Tuning a nanobody against a bacterial restriction enzyme-like domain

The starting design is a nanobody that rests all three of its binding loops, the CDRs, on a patch of helix, strand and loop. Its target is a bacterial Type I restriction enzyme R protein N-terminal domain-containing protein. Every structure and outcome here comes from computer prediction, with nothing measured at the bench.

Target sequence: MSEPFRTRTDGGRTLVHDPVRRKWVALTPEEGVRQRLLADLLRLGYPVGLLAVERGVVFGGRTWRADVVAYGRDQRPLLLAECKAPGVPIDQTTFDQLARYNAVLDAPVLVVDNGAARYCCVRTASGWDFVDAVPRFGAG

Starting nanobody: QLQLVESGGGLVQAGGSMRLSCAASGTLTVVVMGWHRQAPGKQRELVAKIFLGSSSYDDSVKGRFTISRDNTKNTVYLQMNSLKVEDTAVYYCAAKVLANPSRTYWGQGTQVTVSS

The two are predicted to dock like this:
């Protein structure tokens, strides 16, 4: 039951330390999902210096924010994740949003996580398929 | 529960075109949709699938077949052009749902017969 991240209270608000952004941010329900995912990625060997949170992505002159991106050592996007607050359902619109971000990033691993469920998809020769767990860093 | 209802099969001359449709109904969130086919005496094989806005095709149909999906109707289509006698098979709609992505749901199949 212990949380995999650092928290503190400041003026009645709960904050969480984000090791990727290196600052304290509000611990909202969605942020809790994101921070648990980040902790899992670190445990799976993803270097903290190769993770980005709420990364701006430019496509066609527009900027949108990718929730979590992990890079390979070659500086190419390796994993793109979308985090939702608990109670927000995961449906086709969730995957449509992720696909739009991934048209620019071209990451071979996609993750959707709302705290209650985590789905992971990988790109293979026959297209995208679900896998049971997020791959370890460097596994392929 | 998920139900898949195929339509659009039948007889067509070689070189012709045909469009298959498959509507998914029920309460389950459908994430992968696709088409498989089974010719007489052969194993069922993937023809095309669509997932995350990405389409993939068997080499034997690339450039002739196009898969598309209407998310508002939860319906997948297979446009088959330049049909060959070798395309003769029973075509099955296939879907995977978010609640159990390892399970494949199948339609009843629709016969496509390409005559020379």
């Amino acid at each position: 039951m212990s949380e995999p991240f650092r928290t503190r209270t400041d003026g009645g608000r709960t904050l969480v330390h984000d090791p990727v952004r290196r600052k304290w941010v509000a611990l909202t329900p969605e942020e809790g999902v994101r921070q648990r995912l980040l902790a899992d990625l670190l445990r799976l060997g993803y270097p903290v210096g190769l993770l980005a949170v709420e990364r701006g992505v430019v496509f066609g002159g527009r900027t949108w924010r990718a929730d979590v991106v992990a890079y390979g050592r070659d500086q190419r996007p390796l994993l793109l994740a979308e985090c939702k607050a608990p109670g927000v359902p995961i449906d086709q619109t969730t995957f449509d949003q992720l696909a739009r971000y991934n048209a620019v990033l071209d990451a071979p691993v996609l993750v959707v996580d709302n705290g209650a469920a985590r789905y992971c998809c990988v790109r293979t020769a026959s297209g995208w398929d679900f896998v049971d767990a997020v791959p370890r860093f460097g596994a392929g | 529960q998920l139900q898949l209802v195929e339509s659009g099969g039948g007889l067509v001359q070689a070189g012709g075109s045909m469009r298959l449709s498959c509507a998914a109904s029920g309460t389950l969130t459908v994430v992968v949709m696709g088409w498989h086919r089974q010719a007489p005496g052969k194993q069922r094989e993937l023809v095309a699938k669509i997932f995350l806005g990405s389409s993939s095709y068997d080499d034997s149909v690339k450039g002739r077949f196009t898969i598309s999906r209407d998310n508002t109707k939860n319906t997948v289509y297979l446009q088959m052009n330049s049909l060959k006698v070798e395309d003769t098979a029973v075509y099955y709609c296939a879907a995977k749902v978010l609640a159990n992505p390892s399970r494949t749901y199948w339609g009843q199949g629709t016969q496509v017969t390409v005559s020379s």

Residues are numbered sequentially along each chain, without an antibody numbering scheme. In CDR1, T29 touches target D91, and V31 lies against target F95 and F130. In CDR2, F51 meets target C121, W128 and F130, while L52 meets target F95 and W128. Binder K49 forms a salt bridge with target D129, touches G127 and hydrogen bonds to the W128 backbone, and binder S56 bonds to the backbone of target S126. From CDR3, L98 reaches target I90, F95 and Y119, and P101 rests on target F130.

Problem: What does S56→Y do in the binder's CDR2?

Solution: Predicted affinity is higher, and this design becomes the incumbent, the best so far and the base for further swaps. The serine's hydrogen bond to the backbone of target S126 gives way to tyrosine packing against that residue. A broad ring may suit this target loop better than one small polar contact.

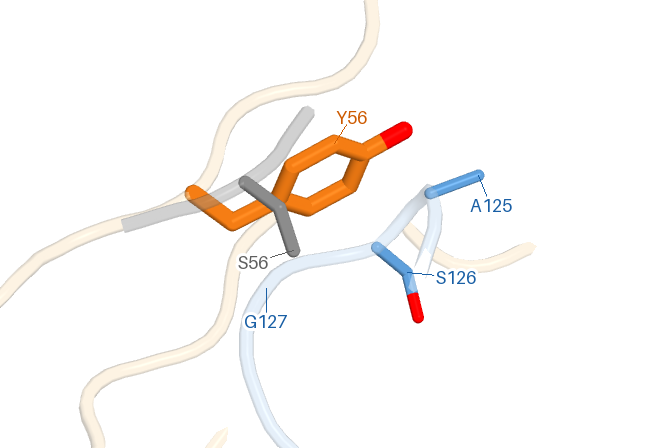
S56→Y beside target A125, S126 and G127, with the old side chain in gray, the new one in orange and target residues in blue. Each close-up shows one of several predicted models, with close polar atoms joined by dashes; the description keeps to bonds found in a majority of the models.

Problem: How does Y56→F, which removes the ring's hydroxyl, compare?

Solution: The calculation rates it about the same, so tyrosine stays. Phenylalanine still lies against target S126 and also reaches A125, which suggests that the hydroxyl contributes little.

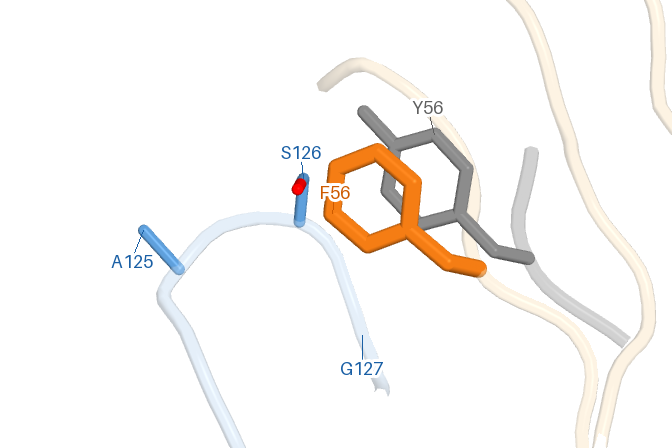
Y56→F with target A125, S126 and G127.

Problem: What comes of pairing L28→G in CDR1 with K96→R in CDR3?

Solution: Predicted affinity is essentially unchanged, and neither swap is kept. One removes a side chain and the other preserves a positive charge, but neither position holds a consistent target contact before or after. Binder T29 gains packing with target Q92, and binder L98 with target F130, to no evident benefit.

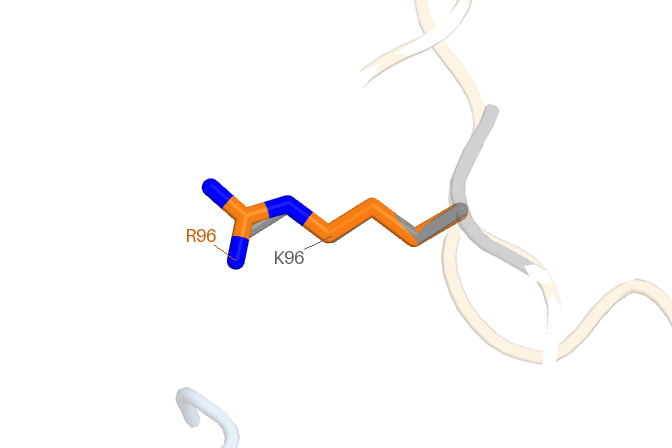
K96→R, with no target residue near enough to be drawn.

Problem: How does the design fare with F51→H and Y56→S together in CDR2?

Solution: It is strongly disfavored by the calculation. In the incumbent, F51 sits among target C121, W128 and F130, and Y56 leans on target S126. With a more polar ring at 51 and no ring at 56, the nanobody cannot be placed reliably. Lost hydrophobic packing is a plausible cause, though the blame cannot be divided between the swaps.

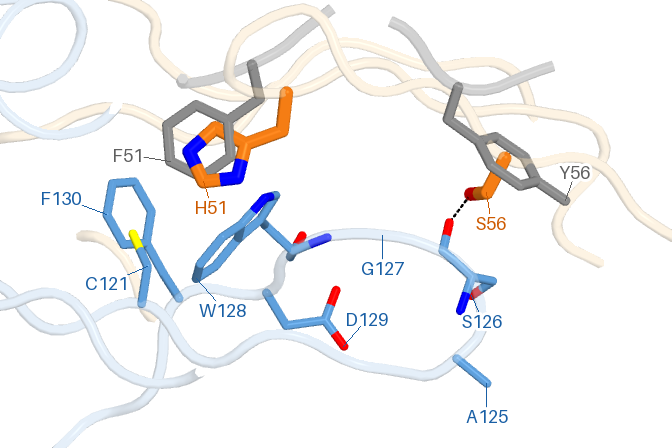
F51→H and Y56→S with target C121 and the stretch from A125 to F130.

Problem: What happens with Y56→Q on its own?

Solution: Predicted affinity is far lower. Tyrosine rests against target S126, whereas the glutamine design has no dependable binding arrangement to inspect. A flexible polar side chain is apparently a poor substitute for a flat ring here.

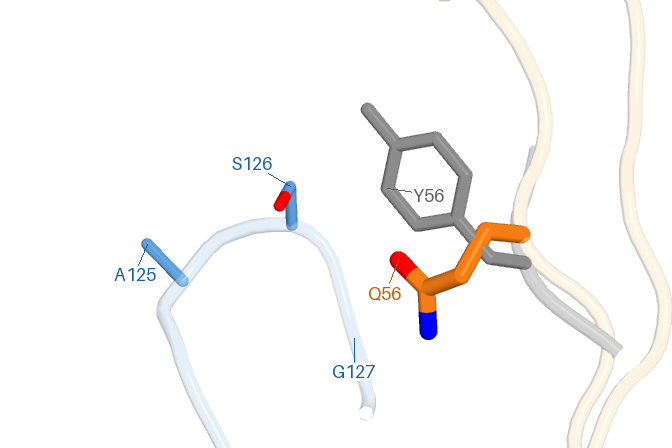
Y56→Q next to target A125, S126 and G127.

Problem: What about K49→T in CDR2 combined with P101→M in CDR3?

Solution: The calculation disfavors the pair heavily and leaves the nanobody's position uncertain. The incumbent's K49 bonds to the backbone of target S126 and W128 and pairs with D129, while its P101 lies on target F130. Threonine is short and uncharged, and methionine lacks proline's rigidity, so either swap could be responsible.

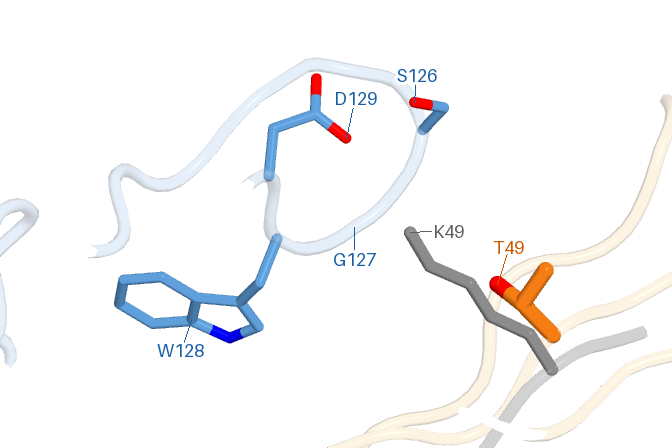
K49→T with target S126, G127, W128 and D129.

Problem: Where does the single swap P101→N leave the design?

Solution: Predicted affinity is lower, so proline stays. Its ring packs against target F130, but the asparagine design yields no trustworthy placement. A polar amide is probably a poorer partner for that aromatic surface, and it may also loosen CDR3.

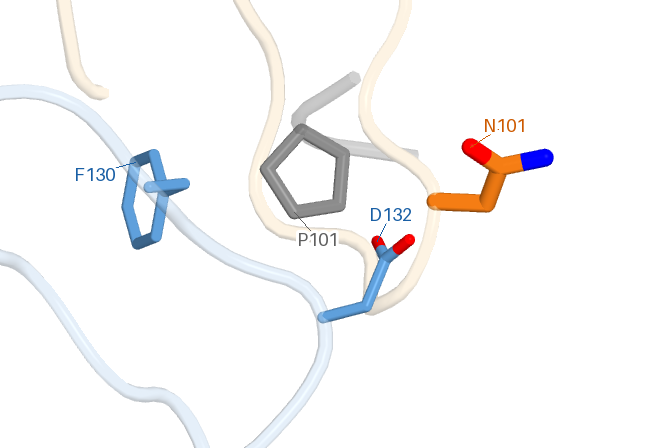
P101→N laid onto the earlier design's pose, near target F130 and D132.

Problem: What is the effect of Y56→A, which leaves only a methyl group?

Solution: This design is disfavored by the calculation. The ring that meets target S126 is gone, and the model cannot settle on how the nanobody sits. With serine, glutamine and alanine all trailing tyrosine, and phenylalanine matching it, the position appears to prefer an aromatic side chain.

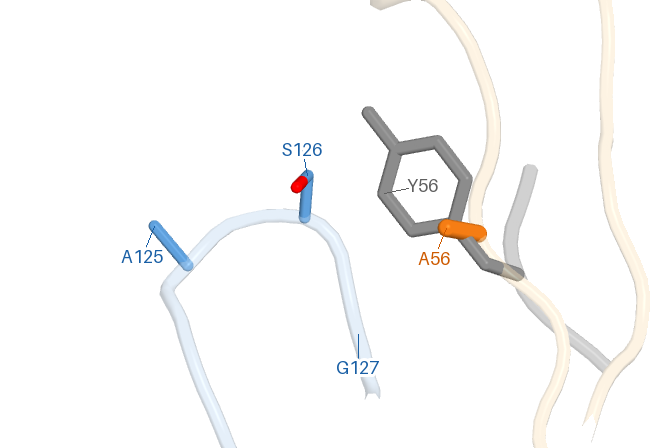
Y56→A alongside target A125, S126 and G127.

Problem: How do T29→Q in CDR1 and L52→T in CDR2 perform together?

Solution: The calculation favors them, and both enter the incumbent. Binder T29 only grazes target D91 and Q92, whereas the longer glutamine packs against D91. Binder L52 touches target F95, A99 and W128, while the smaller, more polar threonine touches F95 and D96 on the target's helix.

Elsewhere, binder F51 gains contact with target F95, binder Y56 reaches target G127, and binder K96 forms a salt bridge with target D129. The gain may come from the interface settling as a whole, and neither swap can claim it alone.

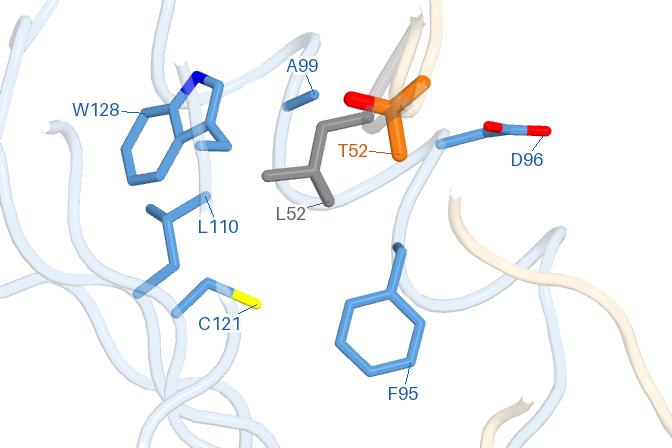
L52→T among target F95, D96, A99, L110, C121 and W128.

Problem: What follows from A99→P in the binder's CDR3?

Solution: Predicted affinity is higher, making this the new incumbent. Alanine has no lasting target contact, and proline merely brushes target Y119. Nearby, however, binder P101 gains packing with Y119 and binder S102 hydrogen bonds to target D132, although binder K96 loses its salt bridge. Proline restricts the backbone, so it may help by shaping the loop for its neighbors.

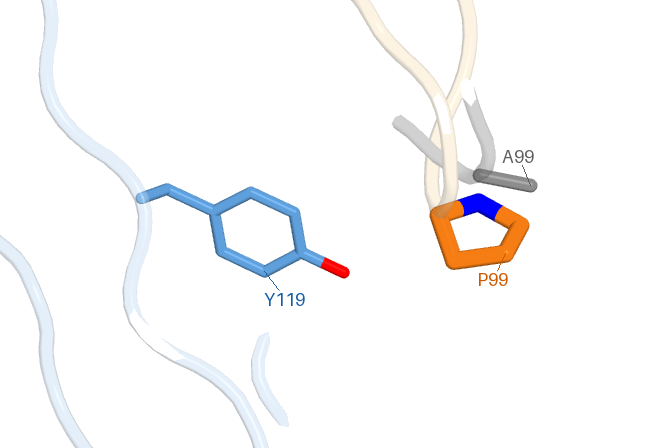
Binder A99→P beside target Y119.

Problem: How does P101→N behave in this altered CDR3?

Solution: It is disfavored by a wide margin in the calculation. Asparagine touches target Y119 and F130 just as proline does, but binder S102 loses its bond to target D132, while binder K96 regains its bridge to target D129. These shifts hardly explain so large a drop. Both asparagine designs suggest that proline's rigid, nonpolar ring matters.

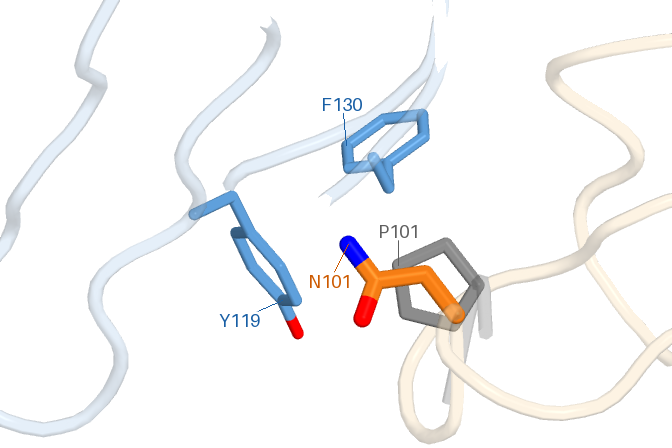
P101→N with target Y119 and F130.

Problem: What does K49→Y bring to CDR2?

Solution: It brings lower predicted affinity, and lysine is retained. Tyrosine preserves the hydrogen bonds to the backbone of target S126 and W128 but gives up the G127 contact and the D129 salt bridge. Binder Y56 gains contacts with target W128, while binder Q29, V32 and T52 each lose one elsewhere. The positive charge opposite D129 is probably part of lysine's value.

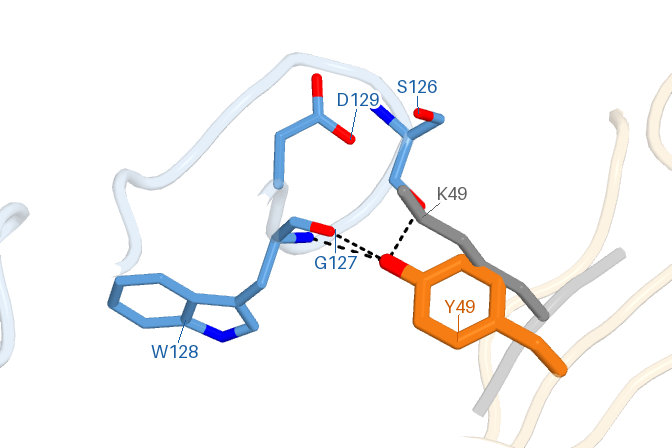
K49→Y facing target S126, G127, W128 and D129.

Problem: What if Q29→T restores the starting residue in CDR1?

Solution: The calculation has no real preference, and the incumbent keeps glutamine. Threonine still touches target D91 but lacks the hydrogen bond to the Q92 backbone. Binder framework residue R69 also loses its bond to Q92, and binder Y56 its packing with target A125 and G127. These contacts seem dispensable in this setting.

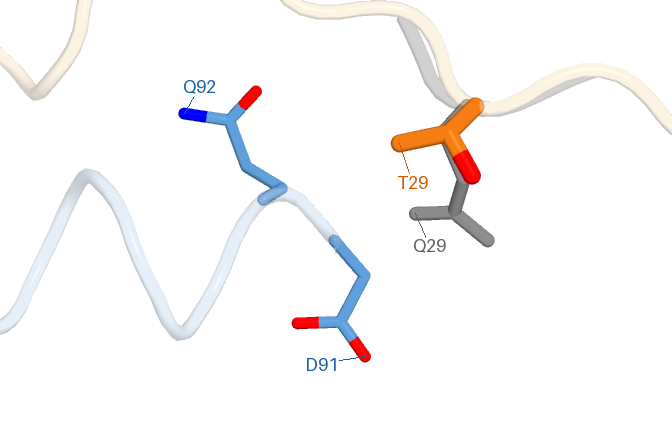
Q29→T near target D91 and Q92.

Problem: How does Y56→F fare alongside S102→K in CDR3?

Solution: Predicted affinity holds about level, so the incumbent stands. Phenylalanine keeps target S126 and G127 but lets go of A125. Lysine replaces serine's hydrogen bond to target D132 with a salt bridge and lies along target F130, V131 and D132. The cost of immobilizing and desolvating a long, charged side chain may offset those extra contacts.

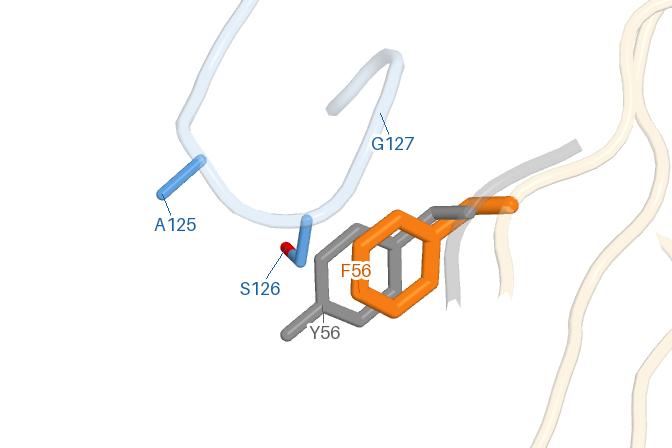
Y56→F against target A125, S126 and G127.

Problem: What results from making K49→Y and Y56→M at once?

Solution: Predicted affinity falls far below the incumbent's. Binder Y49 keeps target G127 and the W128 backbone bond, but loses the S126 bond and the D129 salt bridge. Binder M56 only skims target G127, where tyrosine covers A125 through G127. Binder V32, T52 and S102 lose contacts too. The drop exceeds that of K49→Y alone, again pointing to the value of a ring at 56.

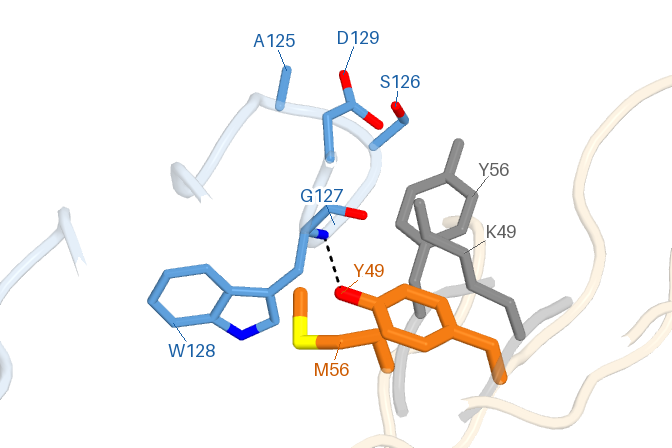
K49→Y and Y56→M with target residues A125 through D129.

Problem: What happens when T52→L returns leucine to CDR2?

Solution: The two designs come out about even in the calculation, and threonine remains. Leucine keeps target F95 and A99 and trades D96 for L110 and W128. The backbone of binder P99 gains a bond to target Y119, while binder K49, F51 and S102 each lose a contact. Since either T29→Q or L52→T can be undone singly with little effect, neither looks essential in this incumbent.

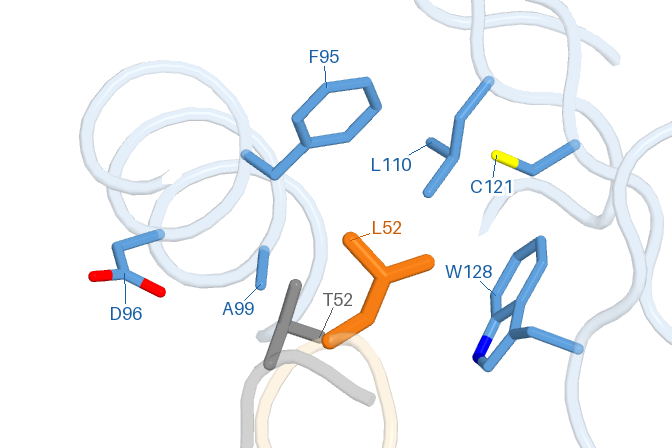
T52→L amid target F95, D96, A99, L110, C121 and W128.

Problem: How does the design respond to F51→M in CDR2?

Solution: The swap is disfavored by the calculation. Methionine still meets target C121, W128 and F130 but misses F95, and binder Q29, T52 and Y56 each shed a contact. A rigid ring probably fills this aromatic cluster better than a flexible hydrophobic chain.

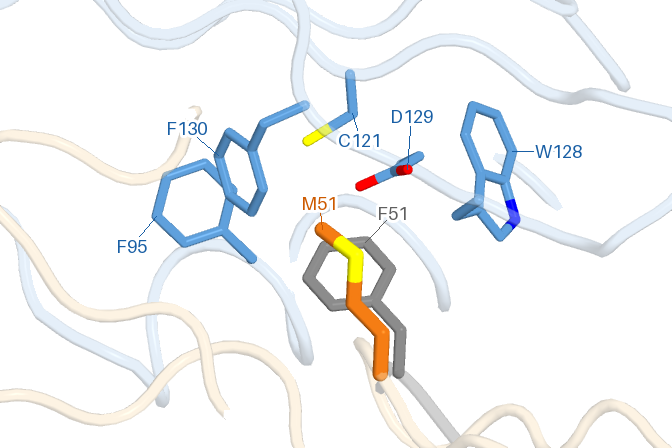
F51→M with target F95, C121, W128, D129 and F130.

The best design overall carries T29→Q, L52→T, S56→Y and A99→P. Its predicted affinity is far higher than the starting nanobody's, and its interface is modelled with confidence.

Final nanobody: QLQLVESGGGLVQAGGSMRLSCAASGTLQVVVMGWHRQAPGKQRELVAKIFTGSSYYDDSVKGRFTISRDNTKNTVYLQMNSLKVEDTAVYYCAAKVLPNPSRTYWGQGTQVTVSS

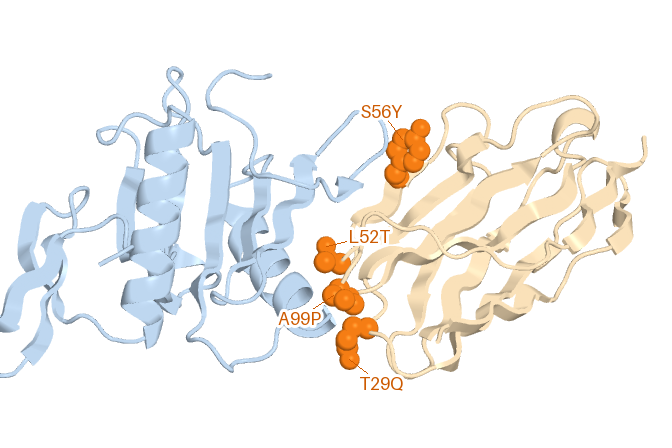
The whole final complex, with the target in pale blue, the binder in pale orange and the side chains that differ from the start as orange spheres.

Against this target, the predictions favor a binder that covers the aromatic surface of target F95, Y119, W128 and F130 with nonpolar side chains. Binder F51 and P101 outperform their tested replacements there, and V31, V32 and L98 add packing, though they are never varied. Beside that surface, the predictions favor binder K49 opposite target D129, and tyrosine or phenylalanine at binder position 56 against the target's A125 to G127 loop. Proline is preferred to alanine at binder position 99, perhaps for its effect on loop shape.

There is more latitude at binder position 29, which accepts glutamine or threonine, and at 52, which accepts threonine or leucine, although the glutamine and threonine pair is favored over the starting pair. The swaps to avoid, by these predictions, are those that remove the binder's ring at 56, replace its phenylalanine at 51, drop its positive charge at 49 or give up its proline at 101.